Antibody side chains against a thioredoxin fold protein

How does an antibody grip a surface where aromatic rings lie among polar and charged groups? Burying the rings is favorable, but polar groups taken out of water need new partners. That is the problem posed by a helix and its neighboring loops on the target, a thioredoxin fold domain-containing protein from Flavobacteriaceae. All structures and outcomes here are computed, and none is measured.

Target sequence: MSTSRLWKIVISLCVLCALSFAPHKDLDSKYTLILFEGSDWCMNCIRFEKNVLSSTYVKYFFSQEDIEVERIDFPQKKKLKQEIKDYNAKVAEEYDFKGIFPTILLINNSTDKVITLEYHDQSPADFVSQIKSNLSK

Starting antibody Fv: VH: QVQLVQSGAEVKKPGASVKVSCKASGYTFTDYNIHWVRQAPGQGLEWMGYINPENGRTKYNEKFKGKATMTSDTSASTAYMELSSLRSDDTAVYYCARVNMYRPAMDYWGQGTTVTVSS VL: DIVMTQSPSTLSASVGDRVTITCKASQSVSSLLAWYQQKPGKAPKLLISDASILRSGVPSRFSGSGSGTEFTLTISSLQPDDFATYFCQQLGRLRLTFGQGTKLEIK

In silico complex, binder last:
Amino acid sequence: MSTSRLWKIVISLCVLCALSFAPHKDLDSKYTLILFEGSDWCMNCIRFEKNVLSSTYVKYFFSQEDIEVERIDFPQKKKLKQEIKDYNAKVAEEYDFKGIFPTILLINNSTDKVITLEYHDQSPADFVSQIKSNLSK
Amino acid sequence: QVQLVQSGAEVKKPGASVKVSCKASGYTFTDYNIHWVRQAPGQGLEWMGYINPENGRTKYNEKFKGKATMTSDTSASTAYMELSSLRSDDTAVYYCARVNMYRPAMDYWGQGTTVTVSS
Amino acid sequence: DIVMTQSPSTLSASVGDRVTITCKASQSVSSLLAWYQQKPGKAPKLLISDASILRSGVPSRFSGSGSGTEFTLTISSLQPDDFATYFCQQLGRLRLTFGQGTKLEIK
Repeated sequence: MSTSRLWKIVISLCVLCALSFAPHKDLDSKYTLILFEGSDWCMNCIRFEKNVLSSTYVKYFFSQEDIEVERIDFPQKKKLKQEIKDYNAKVAEEYDFKGIFPTILLINNSTDKVITLEYHDQSPADFVSQIKSNLSK
Repeated sequence: QVQLVQSGAEVKKPGASVKVSCKASGYTFTDYNIHWVRQAPGQGLEWMGYINPENGRTKYNEKFKGKATMTSDTSASTAYMELSSLRSDDTAVYYCARVNMYRPAMDYWGQGTTVTVSS
Repeated sequence: DIVMTQSPSTLSASVGDRVTITCKASQSVSSLLAWYQQKPGKAPKLLISDASILRSGVPSRFSGSGSGTEFTLTISSLQPDDFATYFCQQLGRLRLTFGQGTKLEIK
């Protein structure tokens, strides 16, 4: 959060600011993919990370489409610092997270449009096809 | 075998335009993006942008927006890059290259096209 | 933009030497990094993709390593044919960027 963004959050001294500043909105990317996951217990989440997000195909596609991944992790074995827990809770509230793991949201950072993506053990190419179809809309 | 063959060297005056061609063979042309890279004399490599021949979608390095126009002709398996309003600092070798999405890198390059802009 | 910084800019070495060229990215590019060899008057030639994957037909004395922000190209036993300029390239974010190059001169 830059100095100008911090004073805009704290003070609405003029009508310049006081807008919602979700943490992902501070990114310079065109899109944000928010992944709500359980990194040490959610098997679908673990497979998504391993088979899709870690693939070179998806990494390169994300670079081409300017998609940044933000992981919102709710582990059961690993302990998180309180500030991370508070941040994750704030993001979960902002996007009305229903506690279904994984939840994958594609956000257009300029319009704030939110698209829910589905993971059903499809290939990296099929997952990318889902994104492409939503980006053409 | 995969090959990218570019059009020959060009000598142009300031203010003119040039259109460089890049003919692909040995693979399915629409399966790969065609990228353009320039190399000024004695300088390094500079990425200019790409075209997706399947749908005509382009992405440009901001530096070259308005200078370069990338197109393709799928029936001829050929990509084109046009440079407009040429200046002496547009003097360079221009390469086309394709990118493999499964193992991203410029795996095949054209031989390069020298464009010389002089008065 | 992600700035790719190569070191050294020029390297002189003898046949048989082990040579290491380093490439630093200003931001993480994951493993999306390629290495190219360019000889005078010729197009660049791909050596290594995905930071460490040797292209078919490239001699096994070439190897690459690294991820994130720091990458190396190693030639284990320098040969006369390896005299060239070497470039790294990141493909982890548009705009795609190259390192400034390393000129390898054989003594």

The prefixes H: and L: mark the antibody's heavy and light chains, and unprefixed residues belong to the target. Numbering is sequential along each chain. Each variant is built on, and compared with, the best design so far, called the template.

What does H:Tyr102→Glu + L:Ser30→Asp do, when the CDR-H3 tyrosine rests against Tyr57 and the CDR-L1 serine hydrogen-bonds to target Lys59?

Prediction: The modelled interface improves, and this variant becomes the template. H:Glu102 still touches Tyr57, while L:Asp30 forms a salt bridge with target Lys59. The pose shifts, and H:Tyr50 gains a hydrogen bond to the Gln64 backbone. Charge pairing plausibly helps, though this comparison cannot separate the substitutions.

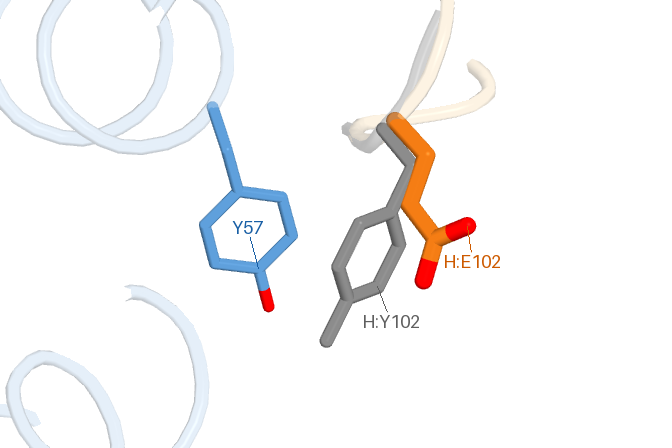
H:Tyr102→Glu beside Tyr57, with the old binder laid onto the new pose, the old side chain gray, the new one orange and the target residue blue. Each close-up shows one of several predicted models, with close polar atoms joined by dashes; the text counts only contacts that most of the models share.

L:Leu96 in CDR-L3 only grazes Gln64. How does L:Leu96→Tyr fare?

Prediction: Computed binding goes up, and the tyrosine is carried forward. It lies against Tyr60 and Ser63 and hydrogen-bonds to Ser63 and the Gln64 backbone. Elsewhere, H:Thr58 and Leu27 gain a hydrogen bond between their backbones. A ring with a polar group seems to suit this partly aromatic, partly polar patch.

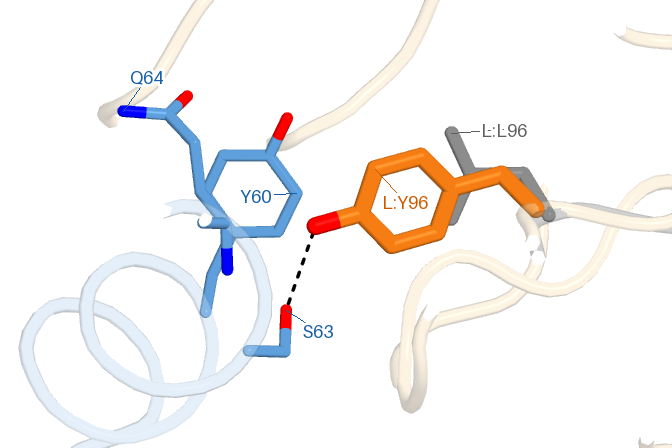
L:Leu96→Tyr with target Tyr60, Ser63 and Gln64.

In the same loop, L:Leu94 sits against Ser63 and Asp66. What follows from L:Leu94→Lys?

Prediction: The variant ranks far lower and is set aside. No reliable pose emerges, so its contacts cannot be read. A nearby aspartate is apparently not enough to make lysine a substitute for leucine's nonpolar bulk.

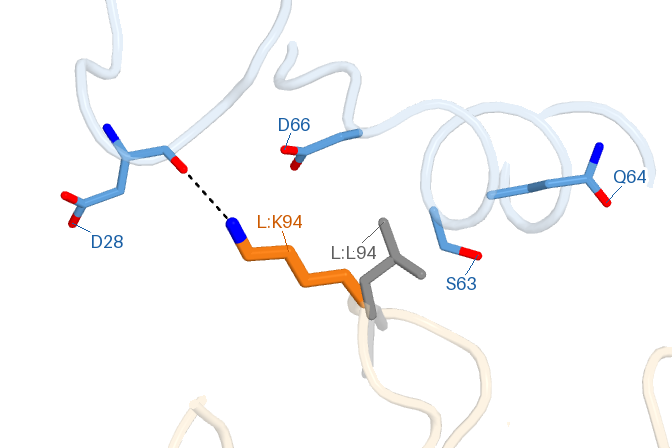
L:Leu94→Lys with target Asp28, Ser63, Gln64 and Asp66.

What about L:Gly92→His, at a CDR-L3 position that just brushes Ser63?

Prediction: The substitution is predicted to destabilize the complex severely, and glycine stays. The antibody cannot be placed with confidence. The loop may lack room for a side chain here, or may need a backbone shape that glycine adopts most easily.

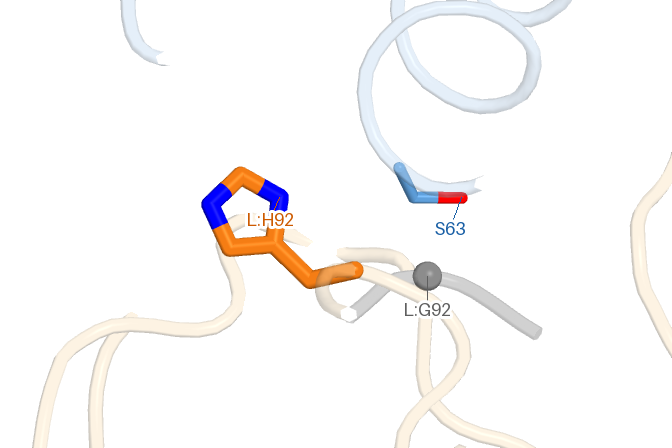
L:Gly92→His beside target Ser63.

How does L:Leu94→Gln compare, putting a neutral amide where leucine meets Ser63 and Asp66?

Prediction: Predicted binding is weaker, so the template stands. Glutamine keeps the Asp66 contact but loses Ser63. The pose shifts, and heavy-chain hydrogen bonds to the backbone of Leu27, Asp28 and Ser29 disappear. Leucine's branched, nonpolar shape may help seat the antibody.

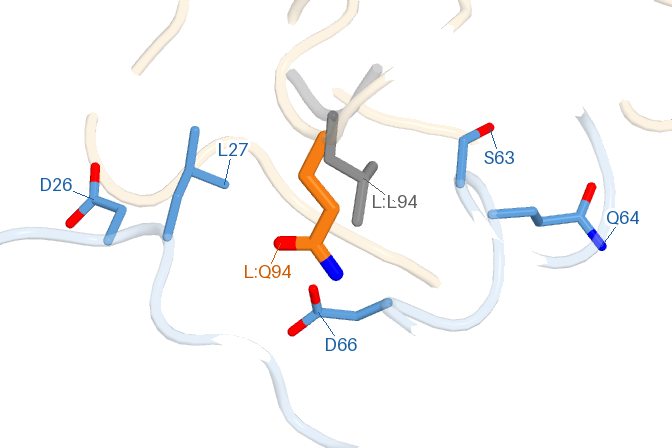
L:Leu94→Gln with target Asp26, Leu27, Ser63, Gln64 and Asp66.

H:Lys59 in CDR-H2 forms a salt bridge with Asp66 and hydrogen-bonds to the backbone of Asp28 and Ser29. What is the effect of H:Lys59→Tyr?

Prediction: The modelled interface deteriorates, and lysine is retained. Tyrosine finds no lasting partner on the target. This acidic region probably prefers a flexible, positive side chain that can reach both a carboxylate and backbone carbonyls.

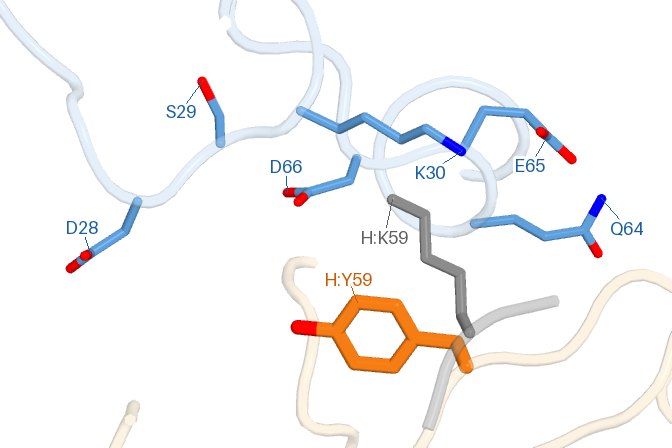
H:Lys59→Tyr with target Asp28, Ser29, Glu65 and Asp66.

What happens with L:Leu94→Pro, which replaces the leucine touching Ser63 and Asp66 with a rigid ring?

Prediction: Computed binding goes down sharply, and the variant is dropped. Its pose is too uncertain to interpret. Proline is also nonpolar, but its shorter reach and constrained backbone may fit this loop poorly.

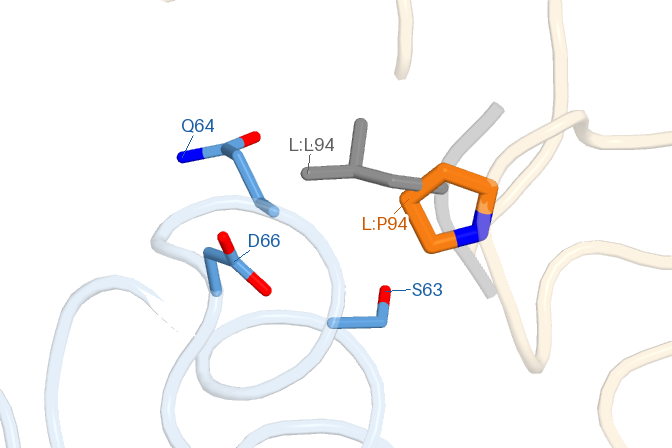
L:Leu94→Pro with target Ser63, Gln64 and Asp66.

L:Asp30 pairs its charge with target Lys59. Where does the reversal L:Asp30→Ser rank?

Prediction: It ranks lower, so aspartate remains. Serine touches the lysine and hydrogen-bonds to it, but the salt bridge is gone, as are heavy-chain bonds to the backbone from Leu27 to Ser29. This isolated change suggests that the negative charge contributes in its own right.

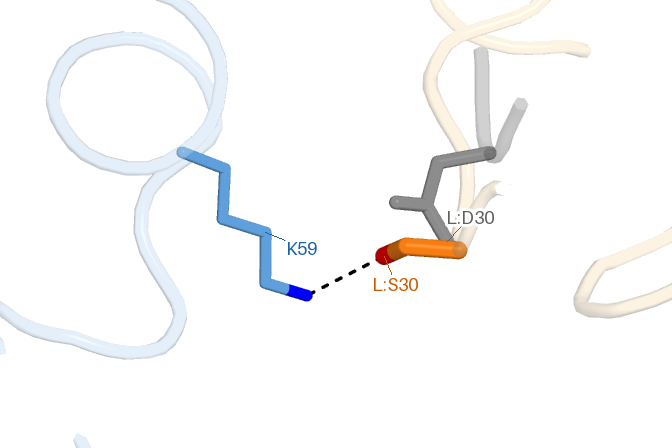
L:Asp30→Ser beside target Lys59.

What does L:Gly92→Glu do, adding an acid where glycine scarcely meets Ser63?

Prediction: Predicted binding is much weaker, and the template is unchanged. There is no dependable pose. Since histidine and glutamate fare alike despite their different chemistry, the likelier cause is the loss of glycine's small size or backbone freedom.

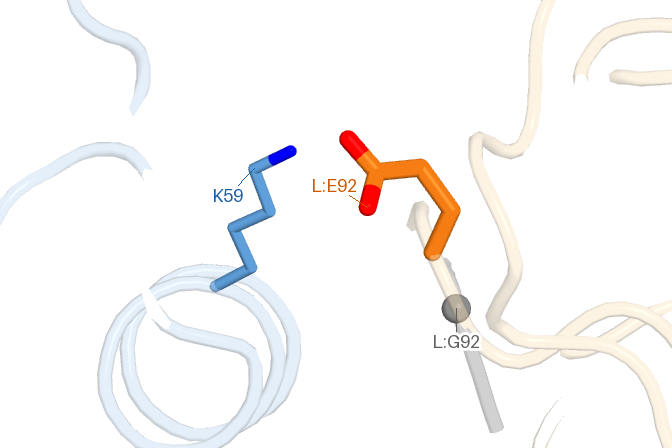
L:Gly92→Glu with target Lys59.

L:Tyr96 contacts Tyr60 and hydrogen-bonds to Ser63 and the Gln64 backbone. How does L:Tyr96→His fare?

Prediction: The substitution is predicted to stabilize the complex and joins the template. Histidine still lies against Tyr60 and Ser63, but its hydrogen bond goes to Tyr60. L:Asp30 and L:Leu32 gain packing against target Lys59, and H:Pro104 against Thr56, while H:Lys59 loses its Asp66 salt bridge. The smaller polar ring may let the antibody settle better on the helix.

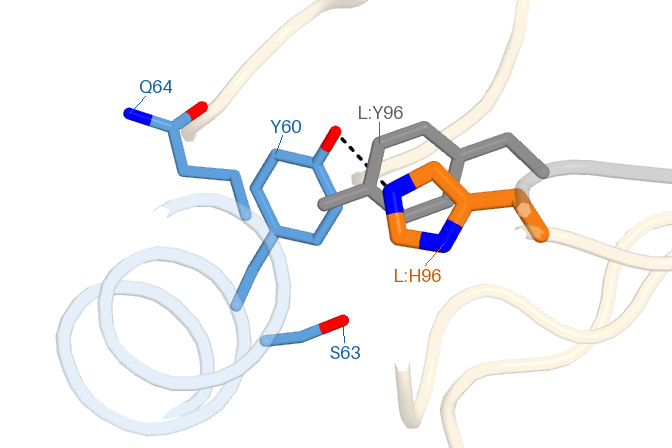
L:Tyr96→His with target Tyr60, Ser63 and Gln64.

H:Tyr50 in CDR-H2 leans on Gln64 and hydrogen-bonds to its backbone, while H:Val99 in CDR-H3 touches Tyr60. What comes of H:Tyr50→Thr + H:Val99→Ile?

Prediction: Computed binding goes down, and neither substitution is kept. Isoleucine still meets Tyr60, but threonine makes no consistent contact, and H:Asn33 loses its hydrogen bond to Gln64. Threonine's short reach is a plausible cause, although isoleucine may contribute.

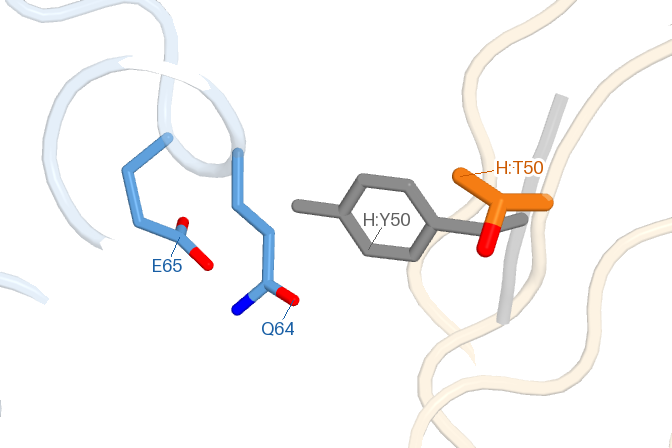
H:Tyr50→Thr with target Gln64 and Glu65.

With L:His96 in place, L:Leu94 rests on Gln64 and Asp66. What does L:Leu94→Pro do in this setting?

Prediction: The variant ranks lower, by less than on the earlier template, and leucine stays. Proline keeps only the Asp66 contact. L:Gly92 loses its backbone hydrogen bond to Ser63, and L:Arg93 its salt bridge with Glu68, suggesting that proline distorts the adjoining loop.

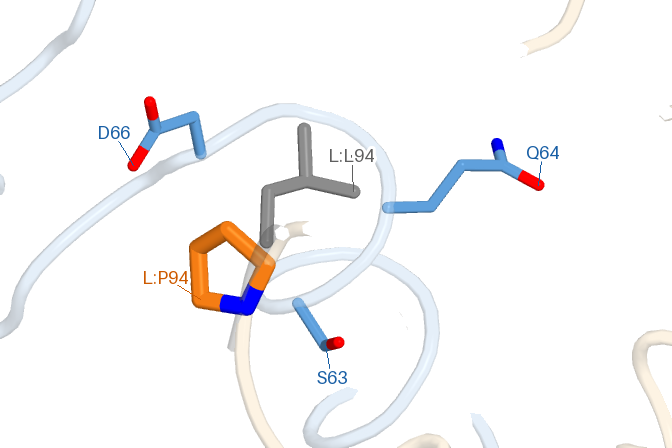
L:Leu94→Pro beside target Ser63, Gln64 and Asp66.

H:Arg57 in CDR-H2 touches Leu27 and forms a salt bridge with Glu65, while H:Lys59 touches Glu65 and hydrogen-bonds to the Ser29 backbone. How does H:Arg57→Leu + H:Lys59→Ser compare?

Prediction: The modelled interface deteriorates greatly, and the pair is discarded. Neither new residue holds a contact with the target. Removing both long, positive side chains probably leaves the acidic patch poorly matched, though their separate shares are unknown.

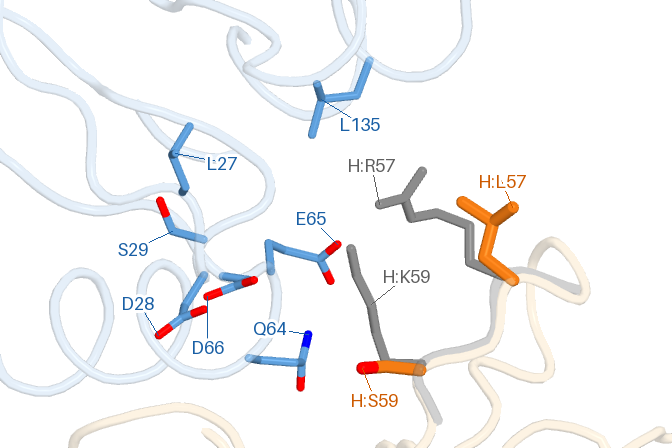
H:Arg57→Leu + H:Lys59→Ser with target Leu27, Asp28, Ser29, Glu65 and Asp66.

What about H:Tyr50→Leu + L:Leu91→Phe, where the tyrosine holds Gln64 and the CDR-L3 leucine contacts Tyr60 while its backbone hydrogen-bonds to Ser63?

Prediction: Predicted binding is far weaker, and the template stands. L:Phe91 preserves both of its position's interactions, but H:Leu50 hardly reaches Gln64, and L:His96 loses its hydrogen bond to Tyr60. The missing tyrosine, crowding by phenylalanine, or both could be responsible.

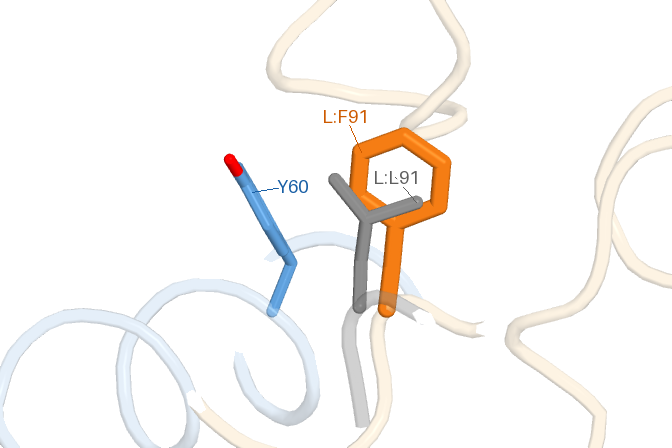
L:Leu91→Phe beside target Tyr60.

L:Asp30 now lies against target Lys59. What is the effect of L:Asp30→Gln?

Prediction: The substitution is predicted to destabilize the complex and is not adopted. Glutamine touches the same lysine, so the contacts do not explain the difference. Lost electrostatic attraction would fit both this result and the serine one.

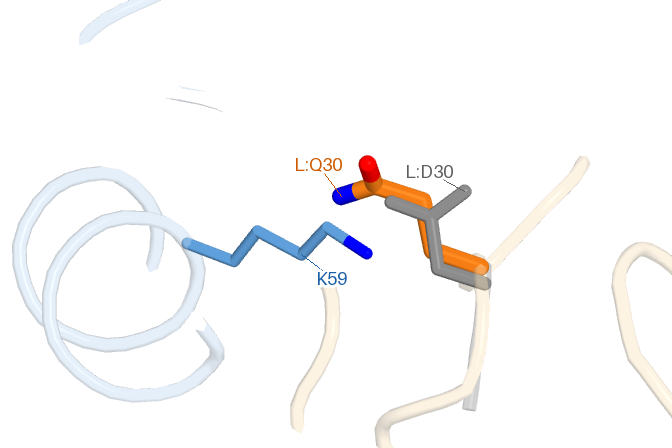
L:Asp30→Gln beside target Lys59.

The best design overall carries H:Tyr102→Glu + L:Ser30→Asp + L:Leu96→His. It ranks far higher than the start, and its interface is predicted with moderate confidence.

Final sequence: VH: QVQLVQSGAEVKKPGASVKVSCKASGYTFTDYNIHWVRQAPGQGLEWMGYINPENGRTKYNEKFKGKATMTSDTSASTAYMELSSLRSDDTAVYYCARVNMERPAMDYWGQGTTVTVSS VL: DIVMTQSPSTLSASVGDRVTITCKASQSVDSLLAWYQQKPGKAPKLLISDASILRSGVPSRFSGSGSGTEFTLTISSLQPDDFATYFCQQLGRLRHTFGQGTKLEIK

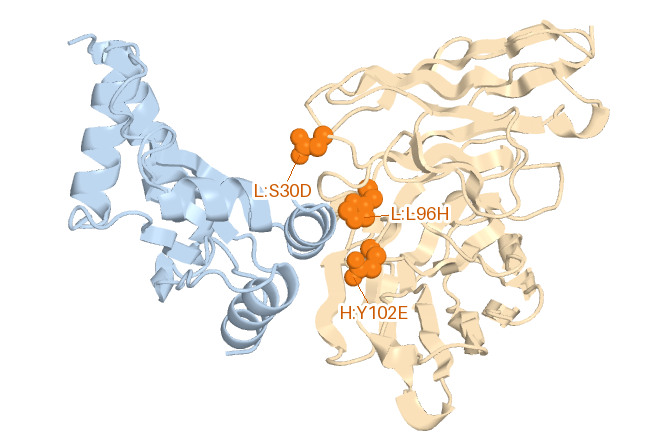
The whole final complex, with the target pale blue, the binder pale orange and the side chains that differ from the start as orange spheres.

What does this target want from a binder? The predictions favor nonpolar cover for the helix's aromatic face, with polar partners around it. H:Met101 spans Tyr57, Tyr60 and Phe61, while H:Val99, H:Pro104, L:Leu32 and L:Leu91 gather around Tyr60. Beside them, a compact ring that can hydrogen-bond does best: L:His96 ranks above tyrosine, which ranks above leucine. H:Tyr50 and H:Asn33 supply hydrogen bonds to Gln64.

Toward the edges, the predictions favor complementary charge: acidic L:Asp30 near target Lys59, long basic H:Arg57 and H:Lys59 near Glu65, and L:Arg93 opposite Glu68. H:Glu102 is never varied alone, so its own value remains unknown.

They also favor keeping L:Gly92 small and L:Leu94 branched and nonpolar. The changes to avoid are bulk at that glycine, lysine, glutamine or proline at that leucine, and removal of the charges on L:Asp30 or H:Lys59. Shortening H:Tyr50 also looks risky, though that evidence comes only from paired substitutions.